Client: The target is a PepSY domain-containing protein from Paracoccus yeei.

Target sequence: MKRILLASTLIAFGAPAFADTDPTADQVAKIDEALAAMTCEVDADNIDVENDGSFDLDDVICADGQYDIKLNADFTEKERRKE

Starting nanobody, numbered sequentially along its chain: QVQLQESGGGLVQAGGSLRLSCAASGGTYLLRSVGWFRQAPGKEREFVAASRLVIGITYYADSVRGRFTISRDNAKNTVYLEMNSLKPEDTAVYYCAAKSRLIRNLGGPGAYDFWGQGTQVTVSS

Predicted starting complex, target first:
């Protein structure tokens, strides 16, 4: 006689799959604030959150041109590349 | 799923003032552009004012520049159109419009995806 009782003793949310994720509303607001200080804007769909908490911004529109920008997890600029 | 609701329309005497409100709900942090348009009976919908929401740059039709002001209350997810020195020619249904992407031509109604139902403004002489 077998009792098949769920042995799931640890409910960890499964390890996150390795993938870019969409930013939260709070992250978008902070990115918008950081970019506005540089006179730049980005579509929220063009923000990717990296596994280390940094941000990849594609097609950022600035006063002097269009850029790809990386931000650190603290919303400071890590690098930019003109397109 | 963004929804827009205009309010604040009504009847006013020439020279008077009204403030229109456009309350946004549903994914509002995605919005990048907002515009106000108006349509008088028998006319095409025409541009009134627009704003880039992140950097706060504003644009106005020549017919309203100096009389109308677009602004935003971030806490209420609401965009305003303050209308001063109203003329009978300002009589129209006023529409709020928005887009979740940056728009190159903010004066073009075809660029916007989300629209409110409109609010009537009537300016009597």
């Amino acid at each position: 006689m077998k009792r098949i009782l769920l042995a799931s003793t640890l409910i960890a949310f499964g390890a996150p799959a390795f993938a870019d994720t969409d930013p939260t509303a709070d992250q978008v607001a902070k990115i918008d604030e950081a970019l506005a200080a540089m006179t730049c804007e980005v579509d929220a769909d063009n923000i990717d959150v990296e596994n280390d908490g940094s941000f990849d911004l594609d097609d950022v529109i600035c006063a002097d041109g269009q850029y790809d920008i990386k931000l650190n997890a603290d919303f400071t600029e890590k690098e930019r590349r003109k397109e | 799923q963004v929804q827009l609701q205009e309010s604040g329309g009504g009847l006013v005497q020439a020279g008077g003032s009204l403030r229109l409100s456009c309350a946004a709900s549903g994914g509002t942090y995605l919005l990048r552009s907002v515009g106000w348009f108006r349509q008088a009976p028998g006319k095409e919908r025409e541009f009134v004012a627009a704003s880039r929401l992140v950097i706060g740059i504003t644009y106005y039709a020549d017919s309203v520049r100096g009389r109308f002001t677009i602004s935003r209350d971030n806490a209420k997810n609401t965009v305003y159109l303050e209308m001063n020195s109203l003329k009978p020619e300002d009589t129209a249904v006023y529409y709020c419009a928005a887009k979740s992407r940056l728009i190159r031509n903010l004066g073009g109604p075809g660029a916007y995806d989300f629209w409110g139902q409109g609010t009537q403004v009537t300016v009597s002489s």

Consultant: All structures and binding effects discussed here are inferred by computation, not measured.

Client: What does R to E at position 101 of the binder do?

Consultant: The mutant ranks about level with the starting design, which stays the parent. In CDR3, R101 forms salt bridges with target D43 and D45, whereas glutamate only grazes D43. Reversing the charge beside two acids might seem costly, so these bridges apparently contribute little overall.

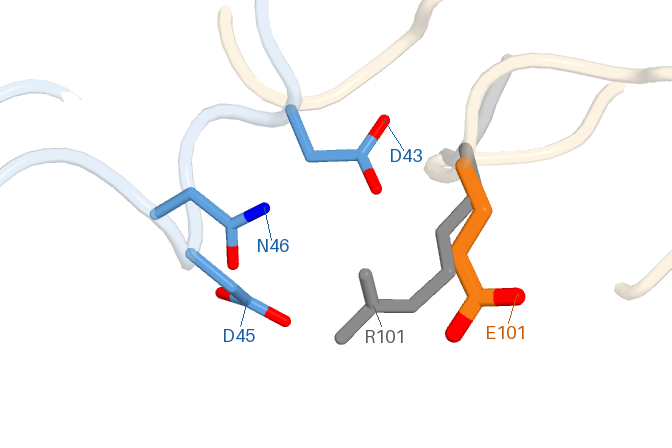
R to E at position 101 beside target D43, D45 and N46, with the old side chain gray, the new one orange and target residues blue. These views use one predicted model apiece and draw its polar contacts as dashes; the discussion ignores those that don't recur across predictions.

Client: And I to T at position 55?

Consultant: The ranking hardly moves, and the parent is kept. Both side chains rest against target E41 from CDR2. Threonine is smaller and more polar but shares isoleucine's branched shape, which may suffice in this pose.

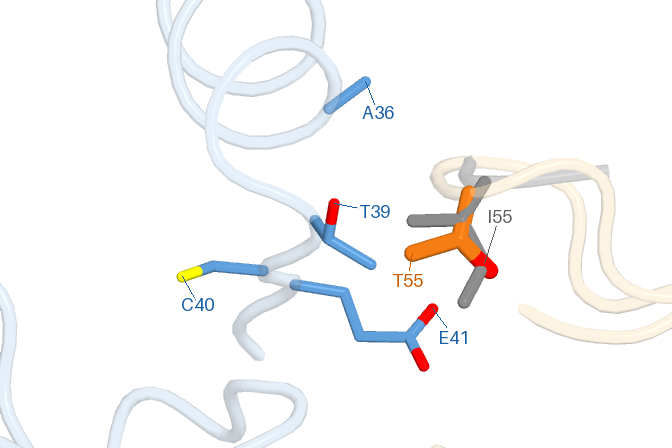
I to T at position 55, with target A36, T39, C40 and E41.

Client: What about L to R at position 30, V to P at position 54 and S to N at position 100?

Consultant: That mutant ranks worse and has no reliable placement on the target. The parent's V54 lies against target D32 and E41, while its L30 and S100 merely brush target A44 and D43, respectively. Proline could distort CDR2, but the three effects cannot be separated.

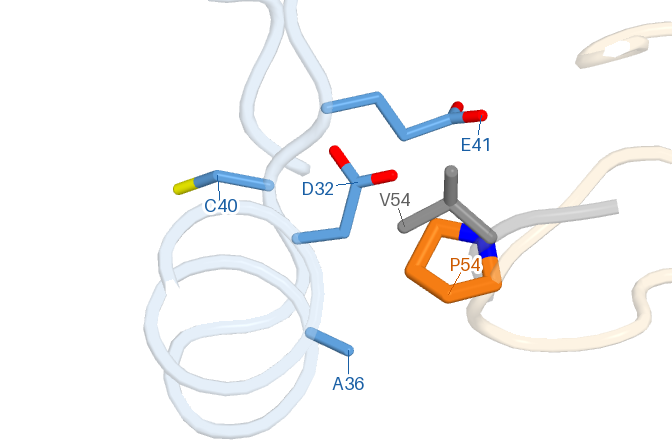
V to P at position 54, overlaid on the parent's pose, with target D32, A36, C40 and E41.

Client: How does Y to S at position 29 fare?

Consultant: It ranks better and becomes the parent. Y29 in CDR1 leans on target A25 and V28, whereas serine makes no lasting contact, and the pose shifts. Binder R32 gains a salt bridge with target E41 and binder R52 meets target I61, while binder V54 loses its packing on target D32 and E41. Removing the bulky ring may let the nanobody settle into a more favorable orientation.

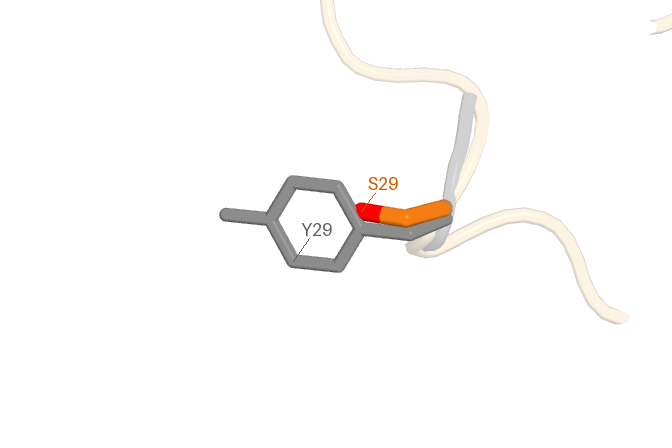
Y to S at position 29, with the old binder overlaid on the new pose and no target residue close enough to draw.

Client: What of R to Y at position 52, V to L at position 54 and I to R at position 57?

Consultant: Together they rank worse, leaving the binding mode uncertain. In the parent's CDR2, R52 and I57 contact target I61 and A63, respectively, and V54 skims target E41. A charged arginine may suit that small nonpolar alanine poorly, though any of the mutations could be responsible.

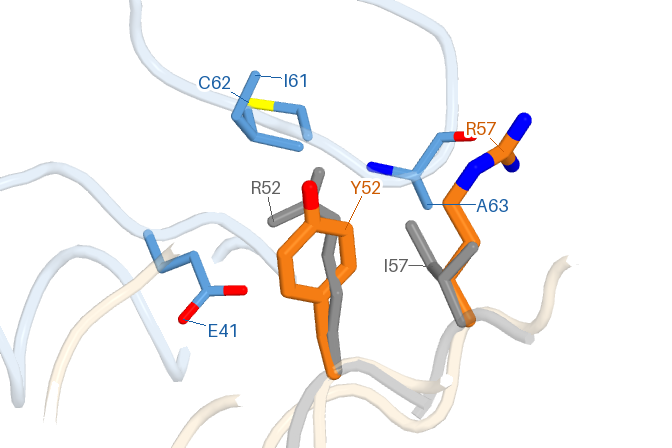
I to R at position 57 and R to Y at position 52, overlaid on the parent's pose, with target E41, I61, C62 and A63.

Client: And I to S at position 55, S to L at position 100 and R to L at position 104?

Consultant: This ranks worse than the parent, with no dependable pose. Since the shift, binder I55 covers target T39, C40 and E41. Binder R104 lies against target D59, and binder S100 has no steady partner. Lost packing or lost positive charge could each matter.

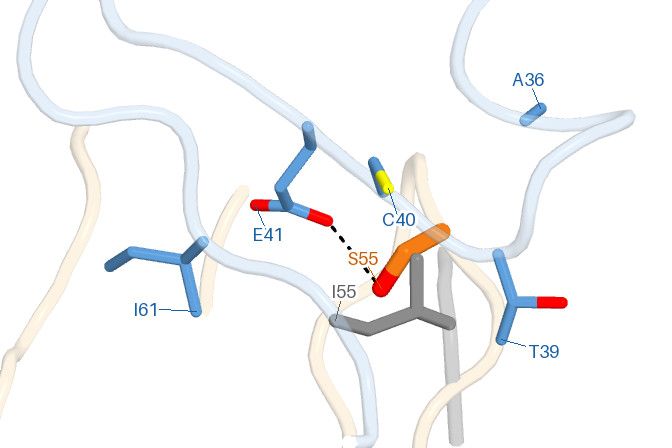
I to S at position 55, with target A36, T39, C40, E41 and I61.

Client: What happens with I to Y at position 55?

Consultant: The mutant ranks far worse and cannot be placed with confidence. Isoleucine fits against the target loop from T39 to E41, and a long, rigid aromatic side chain probably cannot use the same space.

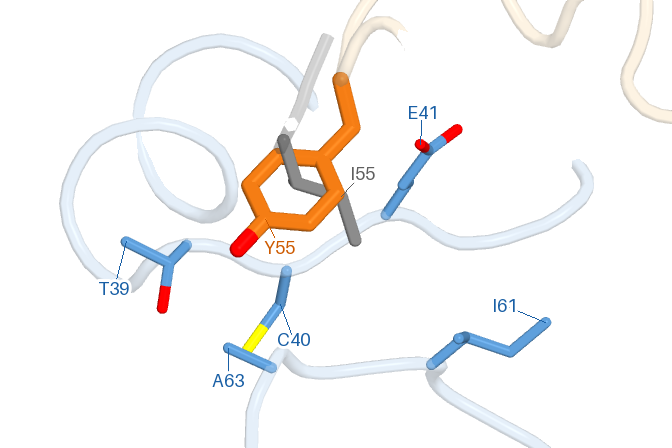
I to Y at position 55, with target T39, C40, E41, I61 and A63.

Client: And R to T at position 32?

Consultant: It ranks far worse, and no convincing complex emerges. The parent's R32 reaches from CDR1 to pair with target E41. Threonine is short and neutral, so losing that salt bridge is a likely cause.

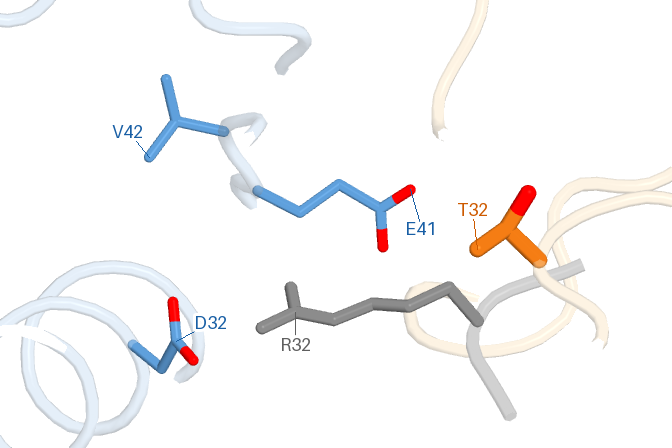
R to T at position 32, with target D32, E41 and V42.

Client: How about R to K at position 32, V to I at position 54 and I to D at position 55?

Consultant: That combination ranks far worse, its pose unresolved. All three parent residues touch target E41, though V54 only faintly. Aspartate would bring a negative charge beside that acid, and lysine keeps arginine's charge without its hydrogen-bonding geometry. Both are plausible causes, but neither is isolated.

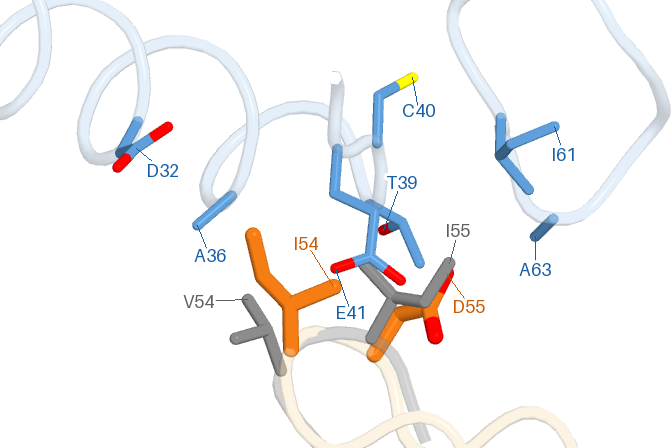
I to D at position 55 and V to I at position 54, overlaid on the parent's pose, with target residues including D32, T39, C40 and E41.

Client: What does R to I at position 52 give?

Consultant: A far worse ranking, with no trustworthy pose. Binder R52 rests against target I61, yet a purely hydrophobic replacement does not serve. Arginine's reach, or its charge near target E41, may be what counts.

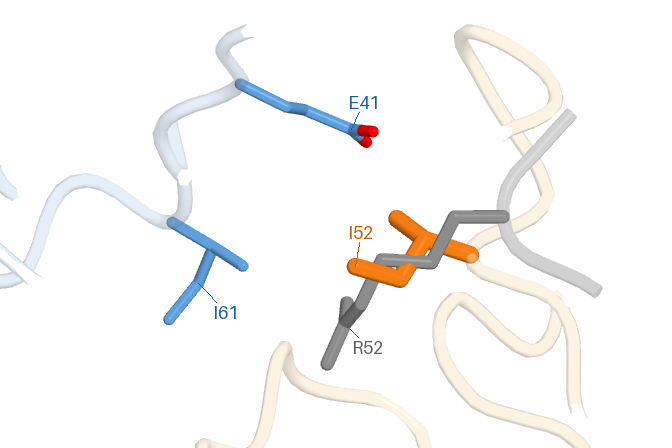
R to I at position 52, with target E41 and I61.

Client: And I to S at position 55, I to T at position 57 and R to L at position 104?

Consultant: These rank far worse, and the mutant's contacts are uncertain. The parent's two isoleucines cover target T39 to E41 and A63, while its R104 meets target D59. Making both isoleucines smaller and polar may strip too much packing from CDR2, although the arginine's loss could contribute.

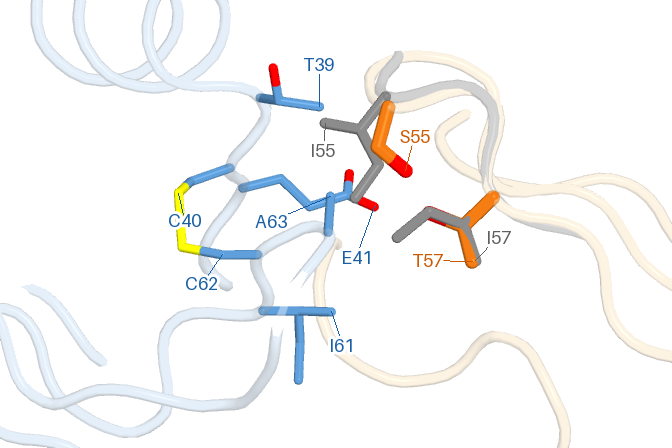
I to S at position 55 and I to T at position 57, overlaid on the parent's pose, with target T39 to E41 and I61 to A63.

Client: What about R to G at position 52?

Consultant: Glycine ranks far worse and yields no clear binding mode. It removes the side chain that meets target I61 and may loosen CDR2. Taken with the isoleucine result, this suggests a need for length, positive charge or both.

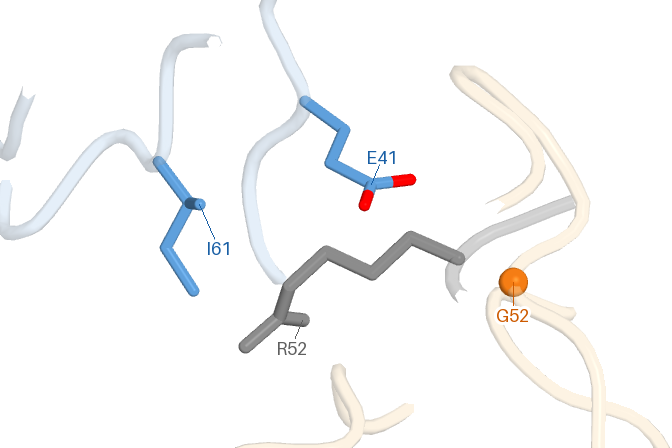
R to G at position 52, with target E41 and I61.

Client: And V to K at position 54?

Consultant: This mutant ranks better and is carried forward as the parent. Lysine, like valine, only brushes target E41, so the contacts do not explain the gain. General attraction to an acidic surface is one possibility.

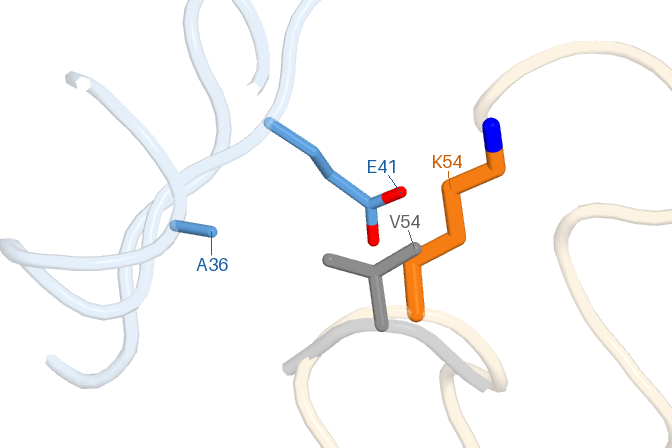
V to K at position 54, with target A36 and E41.

Client: How does I to S at position 55 do alone?

Consultant: It ranks far worse, without a credible pose. Serine has little of the nonpolar surface that isoleucine lays against target T39, C40 and E41, and this parent seems to depend on that packing.

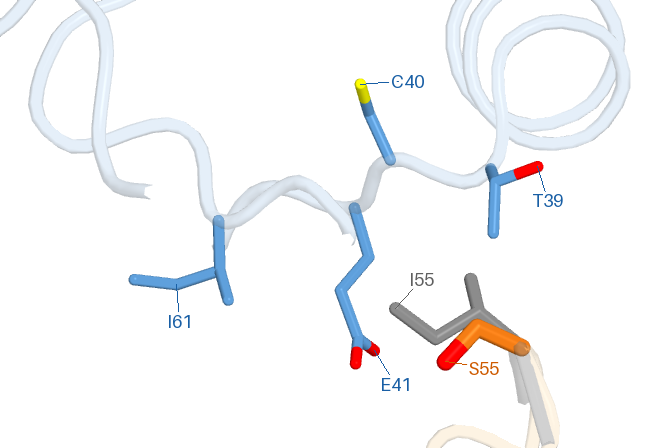
I to S at position 55, overlaid on the parent's pose, with target T39, C40, E41 and I61.

Client: What about L to N at position 102?

Consultant: The ranking is worse. In CDR3, L102 sits against target E41, V42, D43 and I61, with a backbone hydrogen bond to D43. Asparagine keeps most of this and adds a hydrogen bond to D43, but loses V42. Binder R101 also gives up its packing and salt bridge with target D43. The added bond apparently does not repay those losses.

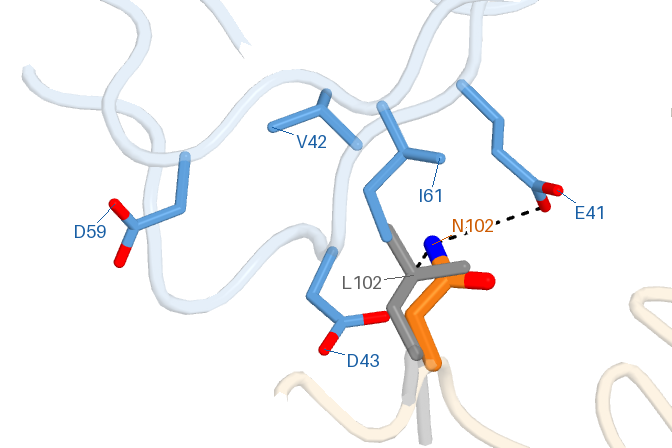
L to N at position 102, with target E41, V42, D43, D59 and I61.

Client: And L to I at position 53, I to S at position 55 and R to P at position 104?

Consultant: The mutant ranks far worse and finds no reliable placement. Binder L53 has no persistent contact, while binder R104 in this parent hydrogen-bonds to target Q66, which proline's side chain cannot do. Losing isoleucine from the target's T39 to E41 loop is already costly alone, so the other mutations' share is unclear.

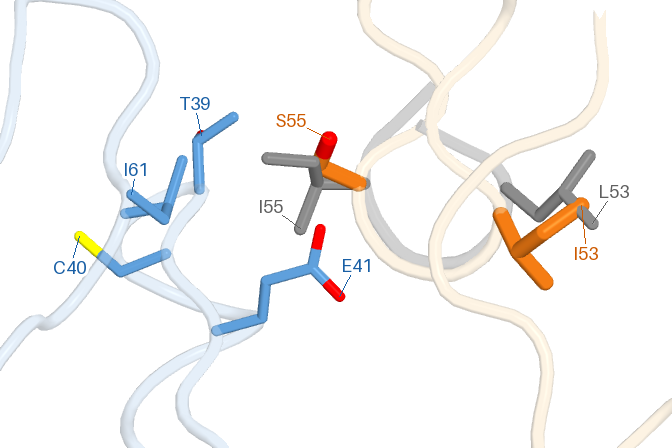
I to S at position 55 and L to I at position 53, overlaid on the parent's pose, with target T39, C40, E41 and I61.

Client: What of I to S at position 55, K to I at position 99 and G to E at position 110?

Consultant: This ranks better, and all three mutations pass into the new parent. S55 gives up target T39 but stays against C40 and E41, hydrogen-bonding to E41 through both backbone and side chain. Binder R52 and K54 gain packing on target E41, and binder I57 on target C62, while binder R101 loses its bridges to target D43 and D45.

Positions 99 and 110, in CDR3, make no steady target contact before or after. Since the serine alone ranks far worse on the same parent, one or both presumably act indirectly, perhaps through loop shape. The contacts do not show how.

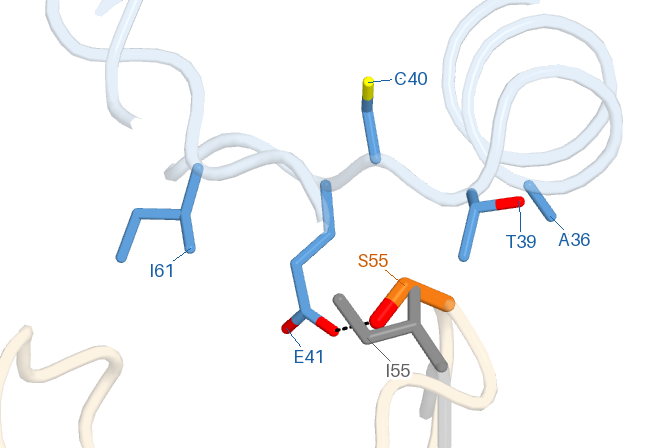
I to S at position 55, with target A36, T39, C40, E41 and I61.

Client: Which design is best overall?

Consultant: That mutant, which ranks far better than the start, with a moderately confident predicted interface. It carries Y to S at position 29, V to K at position 54, I to S at position 55, K to I at position 99 and G to E at position 110.

Its sequence is: QVQLQESGGGLVQAGGSLRLSCAASGGTSLLRSVGWFRQAPGKEREFVAASRLKSGITYYADSVRGRFTISRDNAKNTVYLEMNSLKPEDTAVYYCAAISRLIRNLGGPEAYDFWGQGTQVTVSS

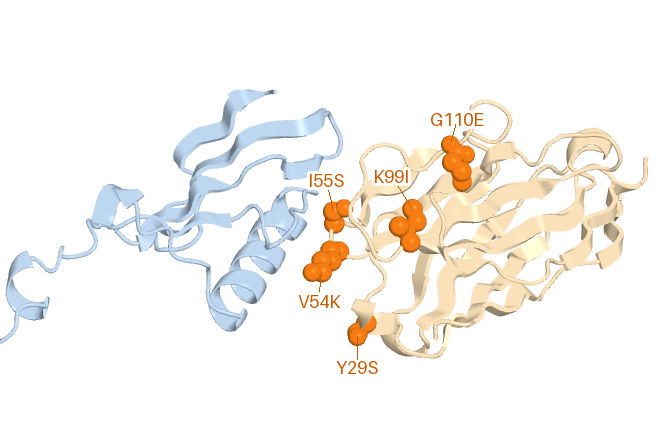
The whole final complex, with the target pale blue, the binder pale orange and side chains that differ from the start as orange spheres.

Client: So what does this target want from a binder?

Consultant: The predictions favor long, positive side chains around its acidic E41 and D32. Binder R32 forms a salt bridge with target E41, binder R52 lies across target E41 and I61, and binder K54 ends up bridging to target D32.

They also favor nonpolar packing alongside those charges, with binder L102 against target E41 to D43 and I61. Binder I57 covers target T39 and I61 to A63, and binder R104 hydrogen-bonds to target Q66, although neither is mutated alone. Binder R101's salt bridges appear dispensable, and a small serine is preferred to tyrosine at binder position 29.

Binder position 55 depends on context. Isoleucine packs against the target loop, threonine is tolerated in the starting pose, and hydrogen-bonding serine is favored only in the mutant that also has I99 and E110. The predictions argue against that serine alone, tyrosine at 55, asparagine at 102, and shorter, neutral replacements for the binder's R32 or R52.